# Minibinder variants against a thioredoxin-like fold protein

The target is a thioredoxin-like fold domain-containing protein from Gammaproteobacteria, and the sequence here may represent just one domain of it.

Target sequence: MRITLVKKVLADGQDCRKCRDVMERLERGDHLGRIDRILVADERNPGSAGWMVAQHYGVESAPFFVVHHDDGSEQVYTVFLAFVRDVLEPLGRPSP

Starting minibinder, 94 residues: SKTERDMATLIKIFEKVFGKAIGKEVTKKEAKKLNKEFRKKAKKAMRKSPDKDAPDLAAVAIYVFKQAVEEYMKTGDYKAAAALFKQNLGDFNQ

The predicted pose of the binder on its target:
């Protein structure tokens, strides 16, 4: 299983407010190590990798998560609490 | 780089799949068939890749392939469609 986070970077170069909140919550829960790739959806660059991934999945906004399973199946989470419930909680906390 | 090798693989798959359309008018039905074939081949090839970016690169390539098919449906210009695919796929590294 591989997890990608797409985060939005605003025109001024700052992460969007929801993206900062998600990152902080992942850090507090000790889940940052579970994210295999962070892609940037740059507000100034519609060709950025994060926006191209968003267009592929029909997602209009960031942040969101893509979970790639070993069988090639994929799941997209646009609601952080659903990602926590369905992905992070079953995995449990990382070992210290 | 490993990503550049995967991009080269996806470009070869593009040429193989899209080559069927060269010189023909592509209907919406045929476009769906081309898109489905590319998706299947791209995902299969990227699952074999050791690069951690391969799944996301496949997602980008599938989207950009759809753009290339739409460009070809508008213009009939294979070179333009191929250039669009290569350029937008290459933006993954930026």
């Amino acid at each position: 299983m591989r997890i990608t986070l797409v985060k939005k970077v605003l025109a001024d170069g700052q992460d969007c407010r929801k993206c900062r909140d998600v990152m902080e919550r992942l850090e507090r829960g000790d889940h940052l190590g579970r994210i295999d790739r962070i892609l940037v959806a740059d507000e100034r660059n519609p060709g950025s990798a994060g926006w191209m991934v968003a267009q592929h999945y029909g997602v209009e906004s960031a942040p969101f998560f893509v979970v790639h399973h070993d069988d090639g199946s994929e799941q997209v989470y646009t609601v952080f609490l659903a990602f926590v419930r369905d992905v992070l909680e079953p995995l449990g906390r990382p070992s210290p | 780089s490993k990503t550049e090798r995967d991009m080269a693989t996806l470009i070869k798959i593009f040429e193989k799949v899209f080559g069927k359309a060269i010189g023909k008018e592509v209907t919406k039905k045929e476009a769906k068939k081309l898109n489905k074939e590319f998706r299947k081949k791209a995902k299969k090839a990227m699952r074999k890749s050791p690069d951690k970016d391969a799944p996301d690169l496949a997602a980008v390539a599938i989207y950009v392939f759809k753009q290339a098919v739409e460009e070809y449906m508008k213009t009939g210009d294979y070179k333009a469609a191929a250039a669009l695919f290569k350029q937008n796929l290459g933006d993954f590294n930026q």

The site combines a helical stretch of the target, from Ala49 to Tyr57, with the preceding loop around Gly47 and strand residues including Arg2, Thr4, Arg37, Leu39, His68 and Glu74. All structures and outcomes below are computational predictions, untested by experiment.

Each candidate makes changes to the binder in the working design, meaning the best so far. Initially that is the starting design, which cannot be placed on the target with confidence.

## Candidate 1: Arg39Glu and Ala59Pro

Relative to the working design, Arg39Glu with Ala59Pro makes a poorer predicted binder. Neither version docks reliably, so there are no contacts to compare. The first change reverses a charge in the binder's helix 2, and the second puts proline, which lacks a backbone amide hydrogen, inside helix 3. Either could be responsible.

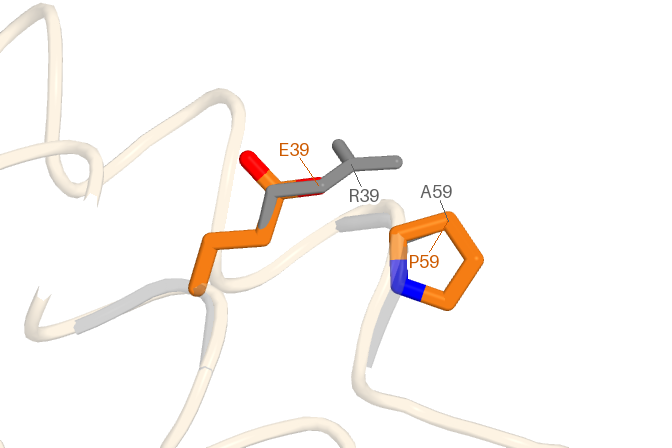
Arg39Glu and Ala59Pro with the old binder laid onto the new pose, old side chains gray and new ones orange; target residues, blue in close-ups, are too distant to appear here. Throughout, dashed lines are the polar contacts of just the one model drawn; the description keeps to bonds found in a majority of the models.

## Candidate 2: Asp56Glu and Val60Leu

With Asp56Glu and Val60Leu in place, predicted binding falls. Both lengthen a side chain on the binder's helix 3 while preserving its chemical character. The placement remains uncertain, so contacts cannot explain the decline, and the starting design stays.

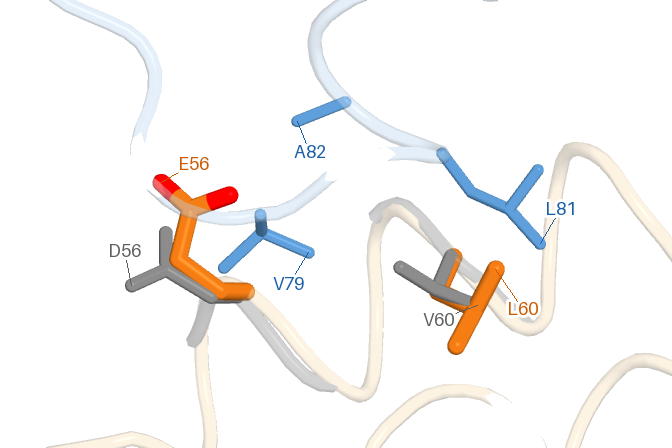
Asp56Glu and Val60Leu near target Val79, Leu81 and Ala82, with the old binder laid onto the new pose.

## Candidate 3: Tyr63Ala

Carrying Tyr63Ala, the binder forms a far stronger predicted interaction than the working design does. It now takes up a well-defined position, with the methyl group of its Ala63, on helix 3, against target Met52 and Gln55. The likely reading is that the bulky phenol ring hinders close approach of the two helices. This becomes the working design.

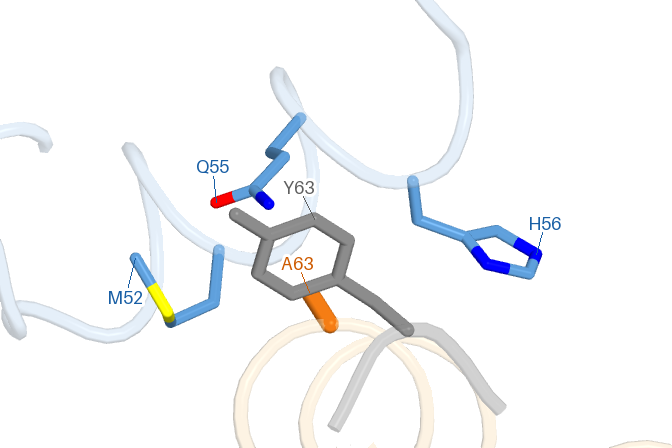
Tyr63Ala beside target Met52, Gln55 and His56.

## Candidate 4: Asp91Gly and Phe92Ala

Asp91Gly with Phe92Ala appears to hurt predicted binding badly. In the working design's helix 4, Asp91 hydrogen-bonds to the backbone of target Ala49. Binder Phe92 lies against target Arg37 and Leu39, and its backbone hydrogen-bonds to that arginine. With both side chains cut back, the binder has no dependable placement. Lost packing and glycine's flexibility are both plausible causes, and this pairing cannot separate them.

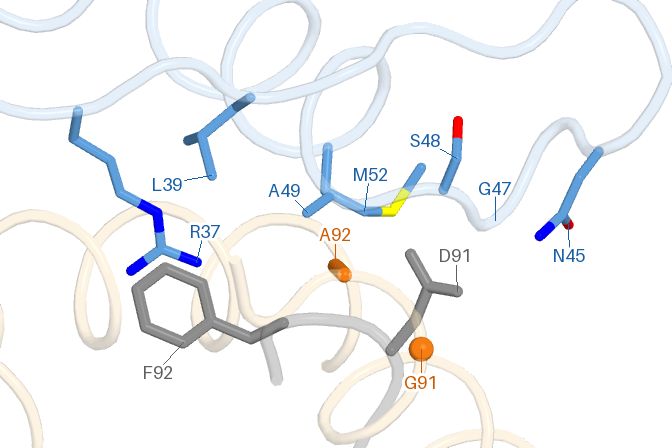
Asp91Gly and Phe92Ala laid onto the earlier design's pose, near target Arg37, Leu39, Gly47 and Ala49.

## Candidate 5: Asn88Leu

Compared with the working design, Asn88Leu gives a much poorer predicted binder. Binder Asn88, on helix 4, rests against Gly47 in the target's loop, and with leucine there the docking becomes uncertain. A polar amide gives way to a hydrocarbon of similar size, but the old contact alone does not explain so large a loss in this background.

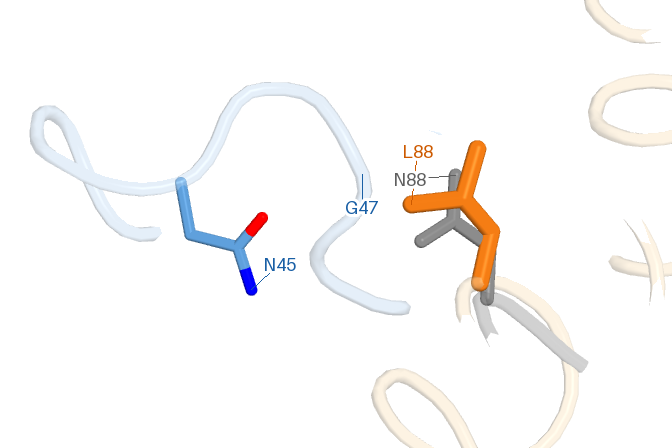
Asn88Leu laid onto the earlier design's pose, near target Asn45 and Gly47.

## Candidate 6: Val64Ala

With Val64Ala in place, computed binding stays about level. Binder Val64, on helix 3, presses against target Met52, whereas alanine only grazes it, and binder Asn88 now reaches that methionine. Elsewhere, binder Lys52 no longer sits close to the like charge of target Arg2, but binder Asp91 loses its hydrogen bond to the target's Ala49 backbone. These gains and losses may cancel. The working design is unchanged.

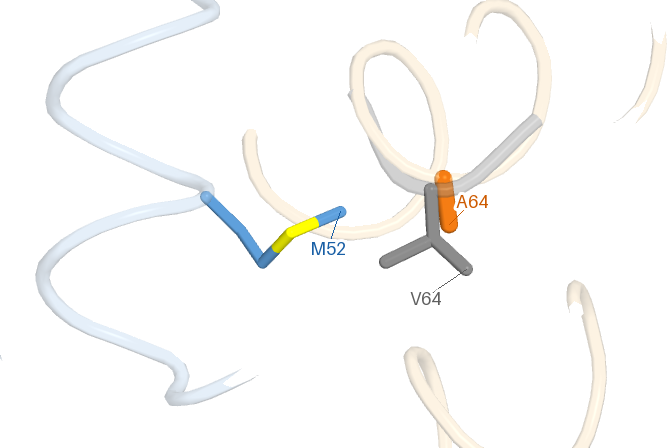
Val64Ala beside target Met52.

## Candidate 7: Val64Ala and Asp91Asn

Carrying Val64Ala and Asp91Asn, the binder is predicted to engage the target more strongly than the working design. As before, binder Ala64 just brushes target Met52, binder Asn88 meets it, and the close approach of like charges disappears. The difference is binder Asn91, which settles against target Gly47 and hydrogen-bonds to its backbone, where the aspartate bonds to that of target Ala49.

Since Val64Ala alone is neutral, the gain points to Asp91Asn, at least alongside Ala64. An amide can donate as well as accept hydrogen bonds and costs less to bury than a carboxylate, which may suit this exposed backbone. Both changes carry forward.

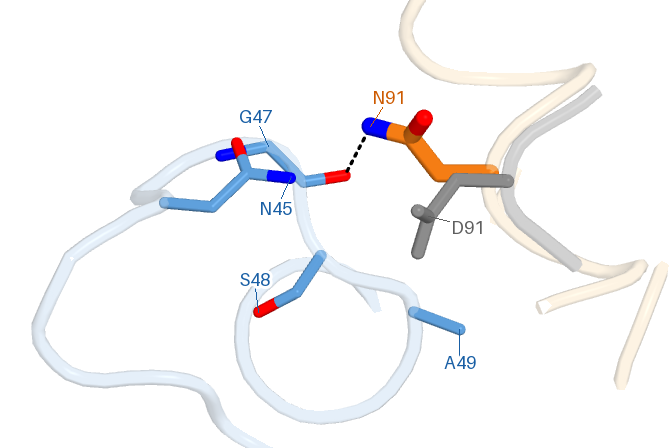
Asp91Asn beside target Asn45, Gly47, Ser48 and Ala49.

## Candidate 8: Val60Ile and Ala63Glu

Val60Ile with Ala63Glu seems to weaken modelled binding. Binder Ile60 keeps valine's contacts with target Ala49 and Met52 and adds Val53. Binder Ala63, which in the current working design touches target Met52 and His56, becomes a glutamate that also reaches Gln55, while binder Ala59 picks up target Tyr57. The added contacts bring no net benefit, perhaps because of crowding or a charge without a salt-bridge partner.

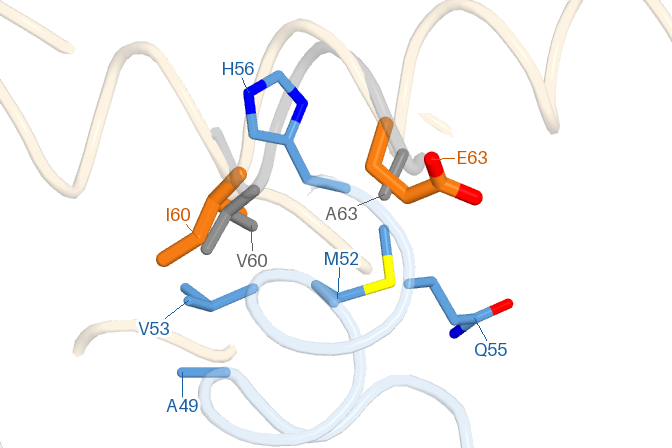
Val60Ile and Ala63Glu facing target Ala49, Met52, Val53, Gln55 and His56.

## Candidate 9: Asp53Tyr

Relative to the working design, Asp53Tyr makes a poorer predicted binder. Binder Asp53, at the start of helix 3, forms salt bridges with target Arg2 and Arg37. Tyrosine merely leans on Arg37. A neutral ring is apparently an inadequate substitute for a carboxylate at this positively charged patch.

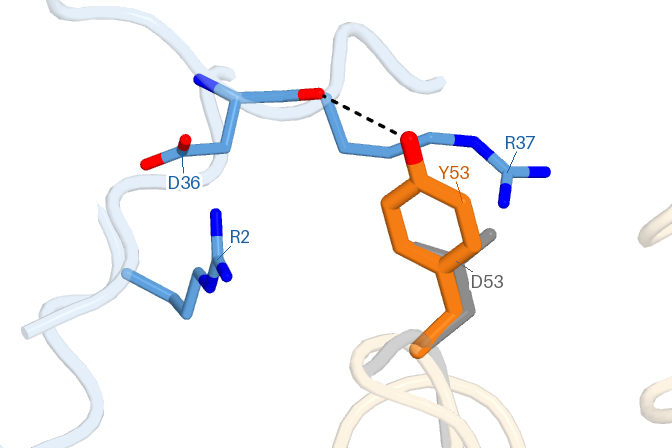
Asp53Tyr beside target Arg2, Asp36 and Arg37.

## Candidate 10: Val60Leu and Phe92Tyr

With Val60Leu and Phe92Tyr in place, predicted binding falls sharply. Binder Leu60 still meets target Ala49 and Met52. Binder Tyr92 keeps phenylalanine's interactions with target Arg37 and Leu39 and adds a hydrogen bond to the arginine, and binder Ala59 again touches target Tyr57. These contacts do not explain the drop. Leucine's shape or the cost of burying a hydroxyl could contribute, but neither change is isolated.

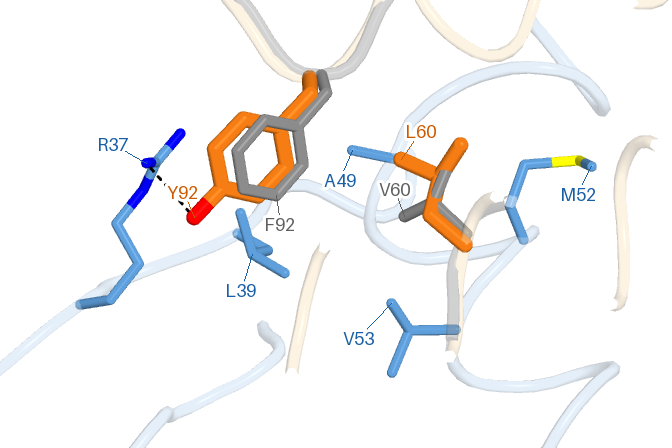
Val60Leu and Phe92Tyr with target Arg37, Leu39, Ala49, Met52 and Val53.

## Candidate 11: Tyr78Pro and Asn88Leu

Carrying Tyr78Pro and Asn88Leu, the binder forms a stronger modelled interaction than the working design. Binder position 78, in helix 4, has no consistent contact with the target before or after. Binder Leu88 covers target Gly47 as well as Met52, the latter already touched by asparagine. Both changes carry forward.

Asn88Leu alone is very damaging in candidate 5, so context matters. With Ala64 and Asn91 in the binder, position 88 already meets the methionine, a natural partner for leucine. That may explain the reversal, though an indirect effect of the proline cannot be excluded.

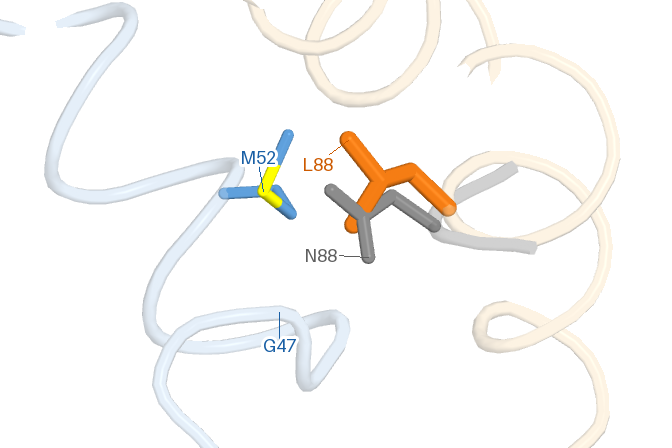
Asn88Leu beside target Gly47 and Met52.

## Candidate 12: Val60Phe

Val60Phe looks harmful to predicted binding. The ring contacts target Ala49 and Met52 as valine does, and binder Ala59 gains target Tyr57. However, binder Leu88 loses target Gly47, and binder Phe92 loses target Leu39. This suggests that extra bulk on helix 3 shifts the binder and loosens the fit of helix 4.

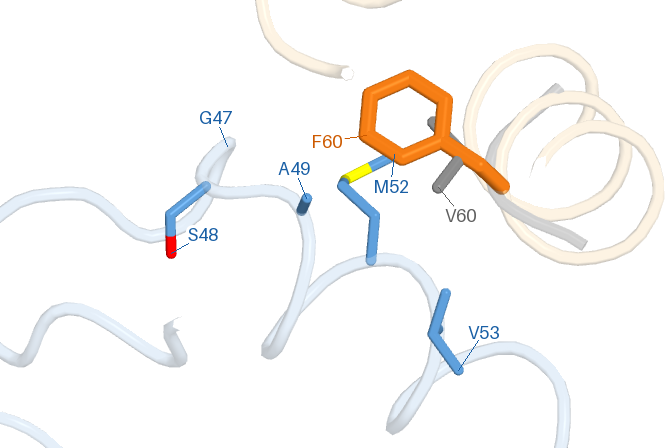
Val60Phe beside target Gly47, Ser48, Ala49, Met52 and Val53.

## Candidate 13: Ala59Tyr

Against the working design, Ala59Tyr yields a far poorer predicted binder. Binder Ala59 sits against target His56. Tyrosine additionally reaches target Tyr57, His68 and Glu74, hydrogen-bonding to the glutamate. The contacts alone do not account for the loss, but a large ring may be hard to accommodate where a methyl group already meets the target.

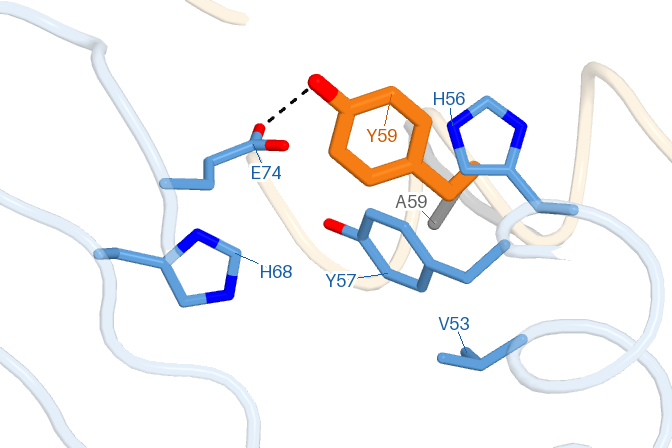
Ala59Tyr among target Val53, His56, Tyr57, His68 and Glu74.

## Candidate 14: Val60Leu and Ala63His

With Val60Leu and Ala63His in place, computed binding drops steeply. In the working design, Val60 meets target Ala49 and Met52, and binder Ala63 meets target Met52 and Gln55. With both enlarged, no reliable docking remains. Crowding between the helices is a reasonable inference, although each change's share is unknown.

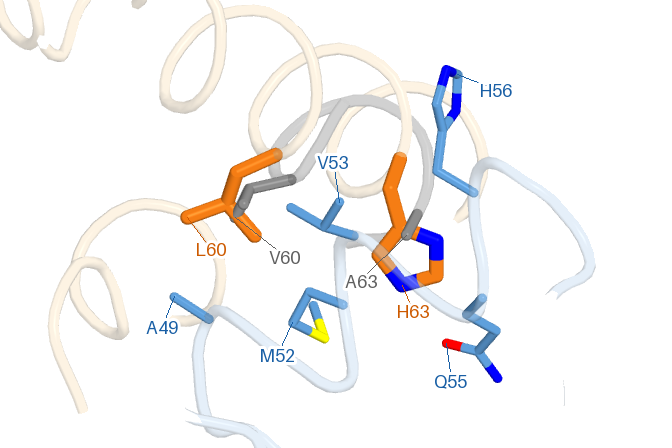
Val60Leu and Ala63His with target Ala49, Met52, Val53, Gln55 and His56.

## Candidate 15: Gln67Arg and Gln94Leu

Carrying Gln67Arg and Gln94Leu, the binder roughly matches the working design in predicted strength. Binder Arg67 preserves glutamine's packing against target Met52 and its hydrogen bond to target Gln55, as a long side chain with a polar tip can. New hydrogen bonds link it to the target's Pro46 backbone, and the binder's Ala63 backbone to target Gln55, without evident net gain. Binder residue 94 makes no lasting contact in either form. Neither change is kept.

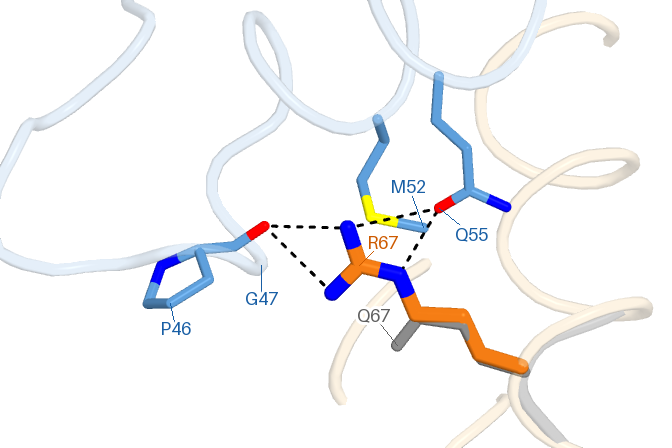
Gln67Arg beside target Pro46, Gly47, Met52 and Gln55.

## Candidate 16: Ala59Pro

Ala59Pro appears to damage predicted binding severely. Alanine rests against target His56, whereas the proline variant cannot be placed with confidence. Proline probably distorts the binder's helix 3, which supplies much of the interface. That is consistent with candidate 1, and here the change stands alone.

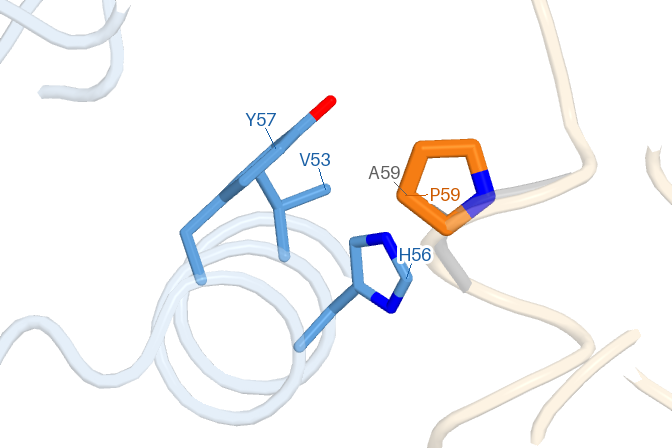
Ala59Pro laid onto the earlier design's pose, near target Val53, His56 and Tyr57.

## Candidate 17: Glu30Lys and Ala63Tyr

Relative to the working design, Glu30Lys with Ala63Tyr makes a weaker predicted binder. Binder position 30, on helix 2, has no persistent target contact either way. The restored tyrosine still touches target Met52 and Gln55, but binder Val60 loses target Ala49, and binder Gln67 loses its hold on target Met52 and Gln55. The ring may be propping the helices apart, in keeping with candidate 3, although the charge reversal could also contribute.

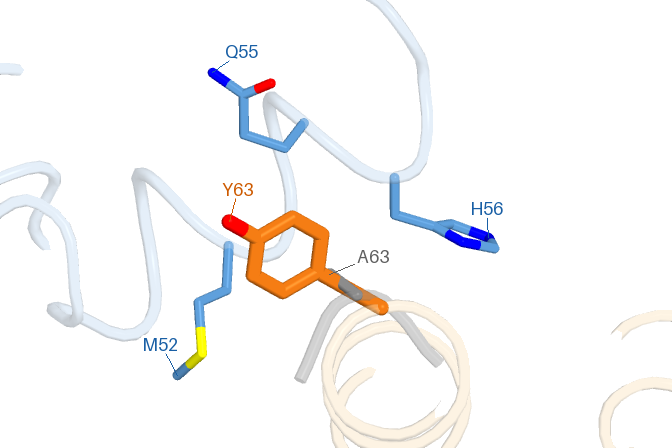
Ala63Tyr beside target Met52, Gln55 and His56.

## Candidate 18: Gly19Lys and Glu25Lys

With Gly19Lys and Glu25Lys in place, modelled binding holds about level. These positions, in the binder's helix 1 and the following loop, make no steady contact with the target before or after. Added positive charge seems to matter little there, and the working design stays.

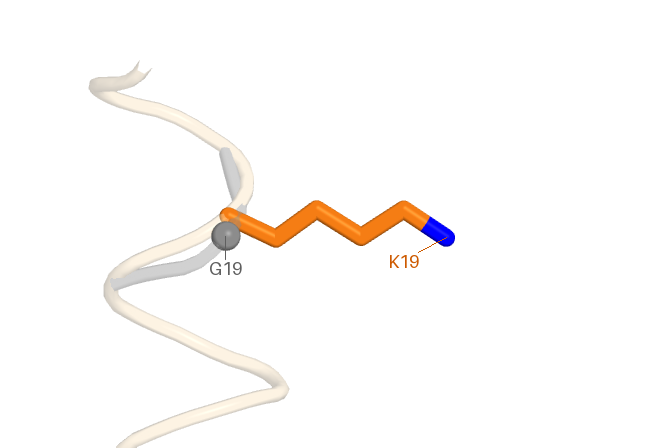
Gly19Lys, with no target residue close enough to be drawn.

## Candidate 19: Gln94Glu

Carrying Gln94Glu, the binder is expected to bind about as well as the working design. Neither glutamine nor glutamate at the binder's C terminus engages the target consistently. A hydrogen bond appears between binder Arg47 and the backbone of target Asp71, but brings no clear advantage, and the change is not kept.

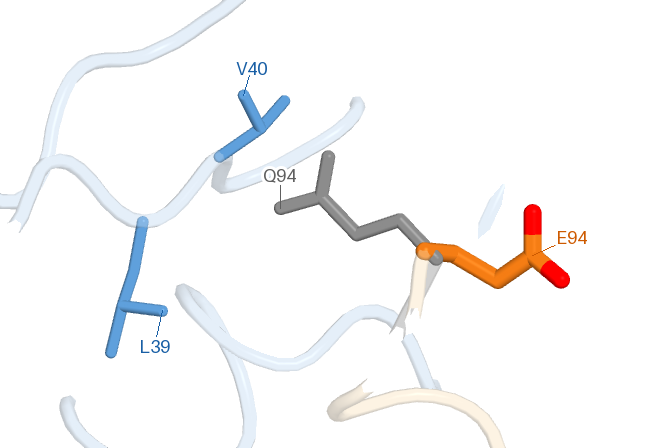
Gln94Glu near target Leu39 and Val40.

## The resulting design and the target's preferences

The best design overall is candidate 11, which carries Tyr63Ala, Val64Ala, Tyr78Pro, Asn88Leu and Asp91Asn. It has a confidently modelled interface and is predicted to bind far better than the start.

Final sequence: SKTERDMATLIKIFEKVFGKAIGKEVTKKEAKKLNKEFRKKAKKAMRKSPDKDAPDLAAVAIAAFKQAVEEYMKTGDPKAAAALFKQLLGNFNQ

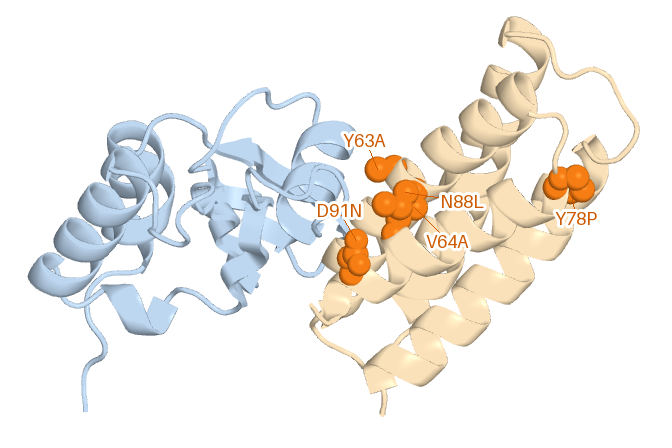
The whole final complex, with the target pale blue, the binder pale orange and the side chains that differ from the start as orange spheres.

The predictions favor an interface carried by the binder's helices 3 and 4, with compact side chains facing the target's helix. Binder Ala59, Val60 and Ala63 fit against the surface formed by target Ala49, Met52, Gln55 and His56, with binder Ile62 also touching His56. Binder position 64 tolerates alanine, and position 67 appears to accept glutamine or arginine, both long enough to span target Met52 and Gln55.

Along the target's strands, the modelled interface relies on complementary charges and hydrogen bonds. The best-supported case is the carboxylate of binder Asp53, paired with target Arg2 and Arg37. Binder Asp56 hydrogen-bonds to target Thr4 and His68, binder Lys43 pairs with target Glu74, and binder Lys52 and Pro55 rest on target Arg2 and His68 respectively, though none of these is tested alone.

On the binder's helix 4, the predictions favor a neutral amide at 91 for the target's Gly47 backbone and retention of phenylalanine at 92 against target Arg37 and Leu39. Leucine at binder position 88 is supported only in the company of Ala64, Pro78 and Asn91.

They argue against proline at binder position 59, trading away the charge at 53, stripping 91 and 92 together, and bulky side chains at 59, 60 or 63. At those last positions, a small side chain that fits closely is predicted to serve better than a larger one that touches more of the target.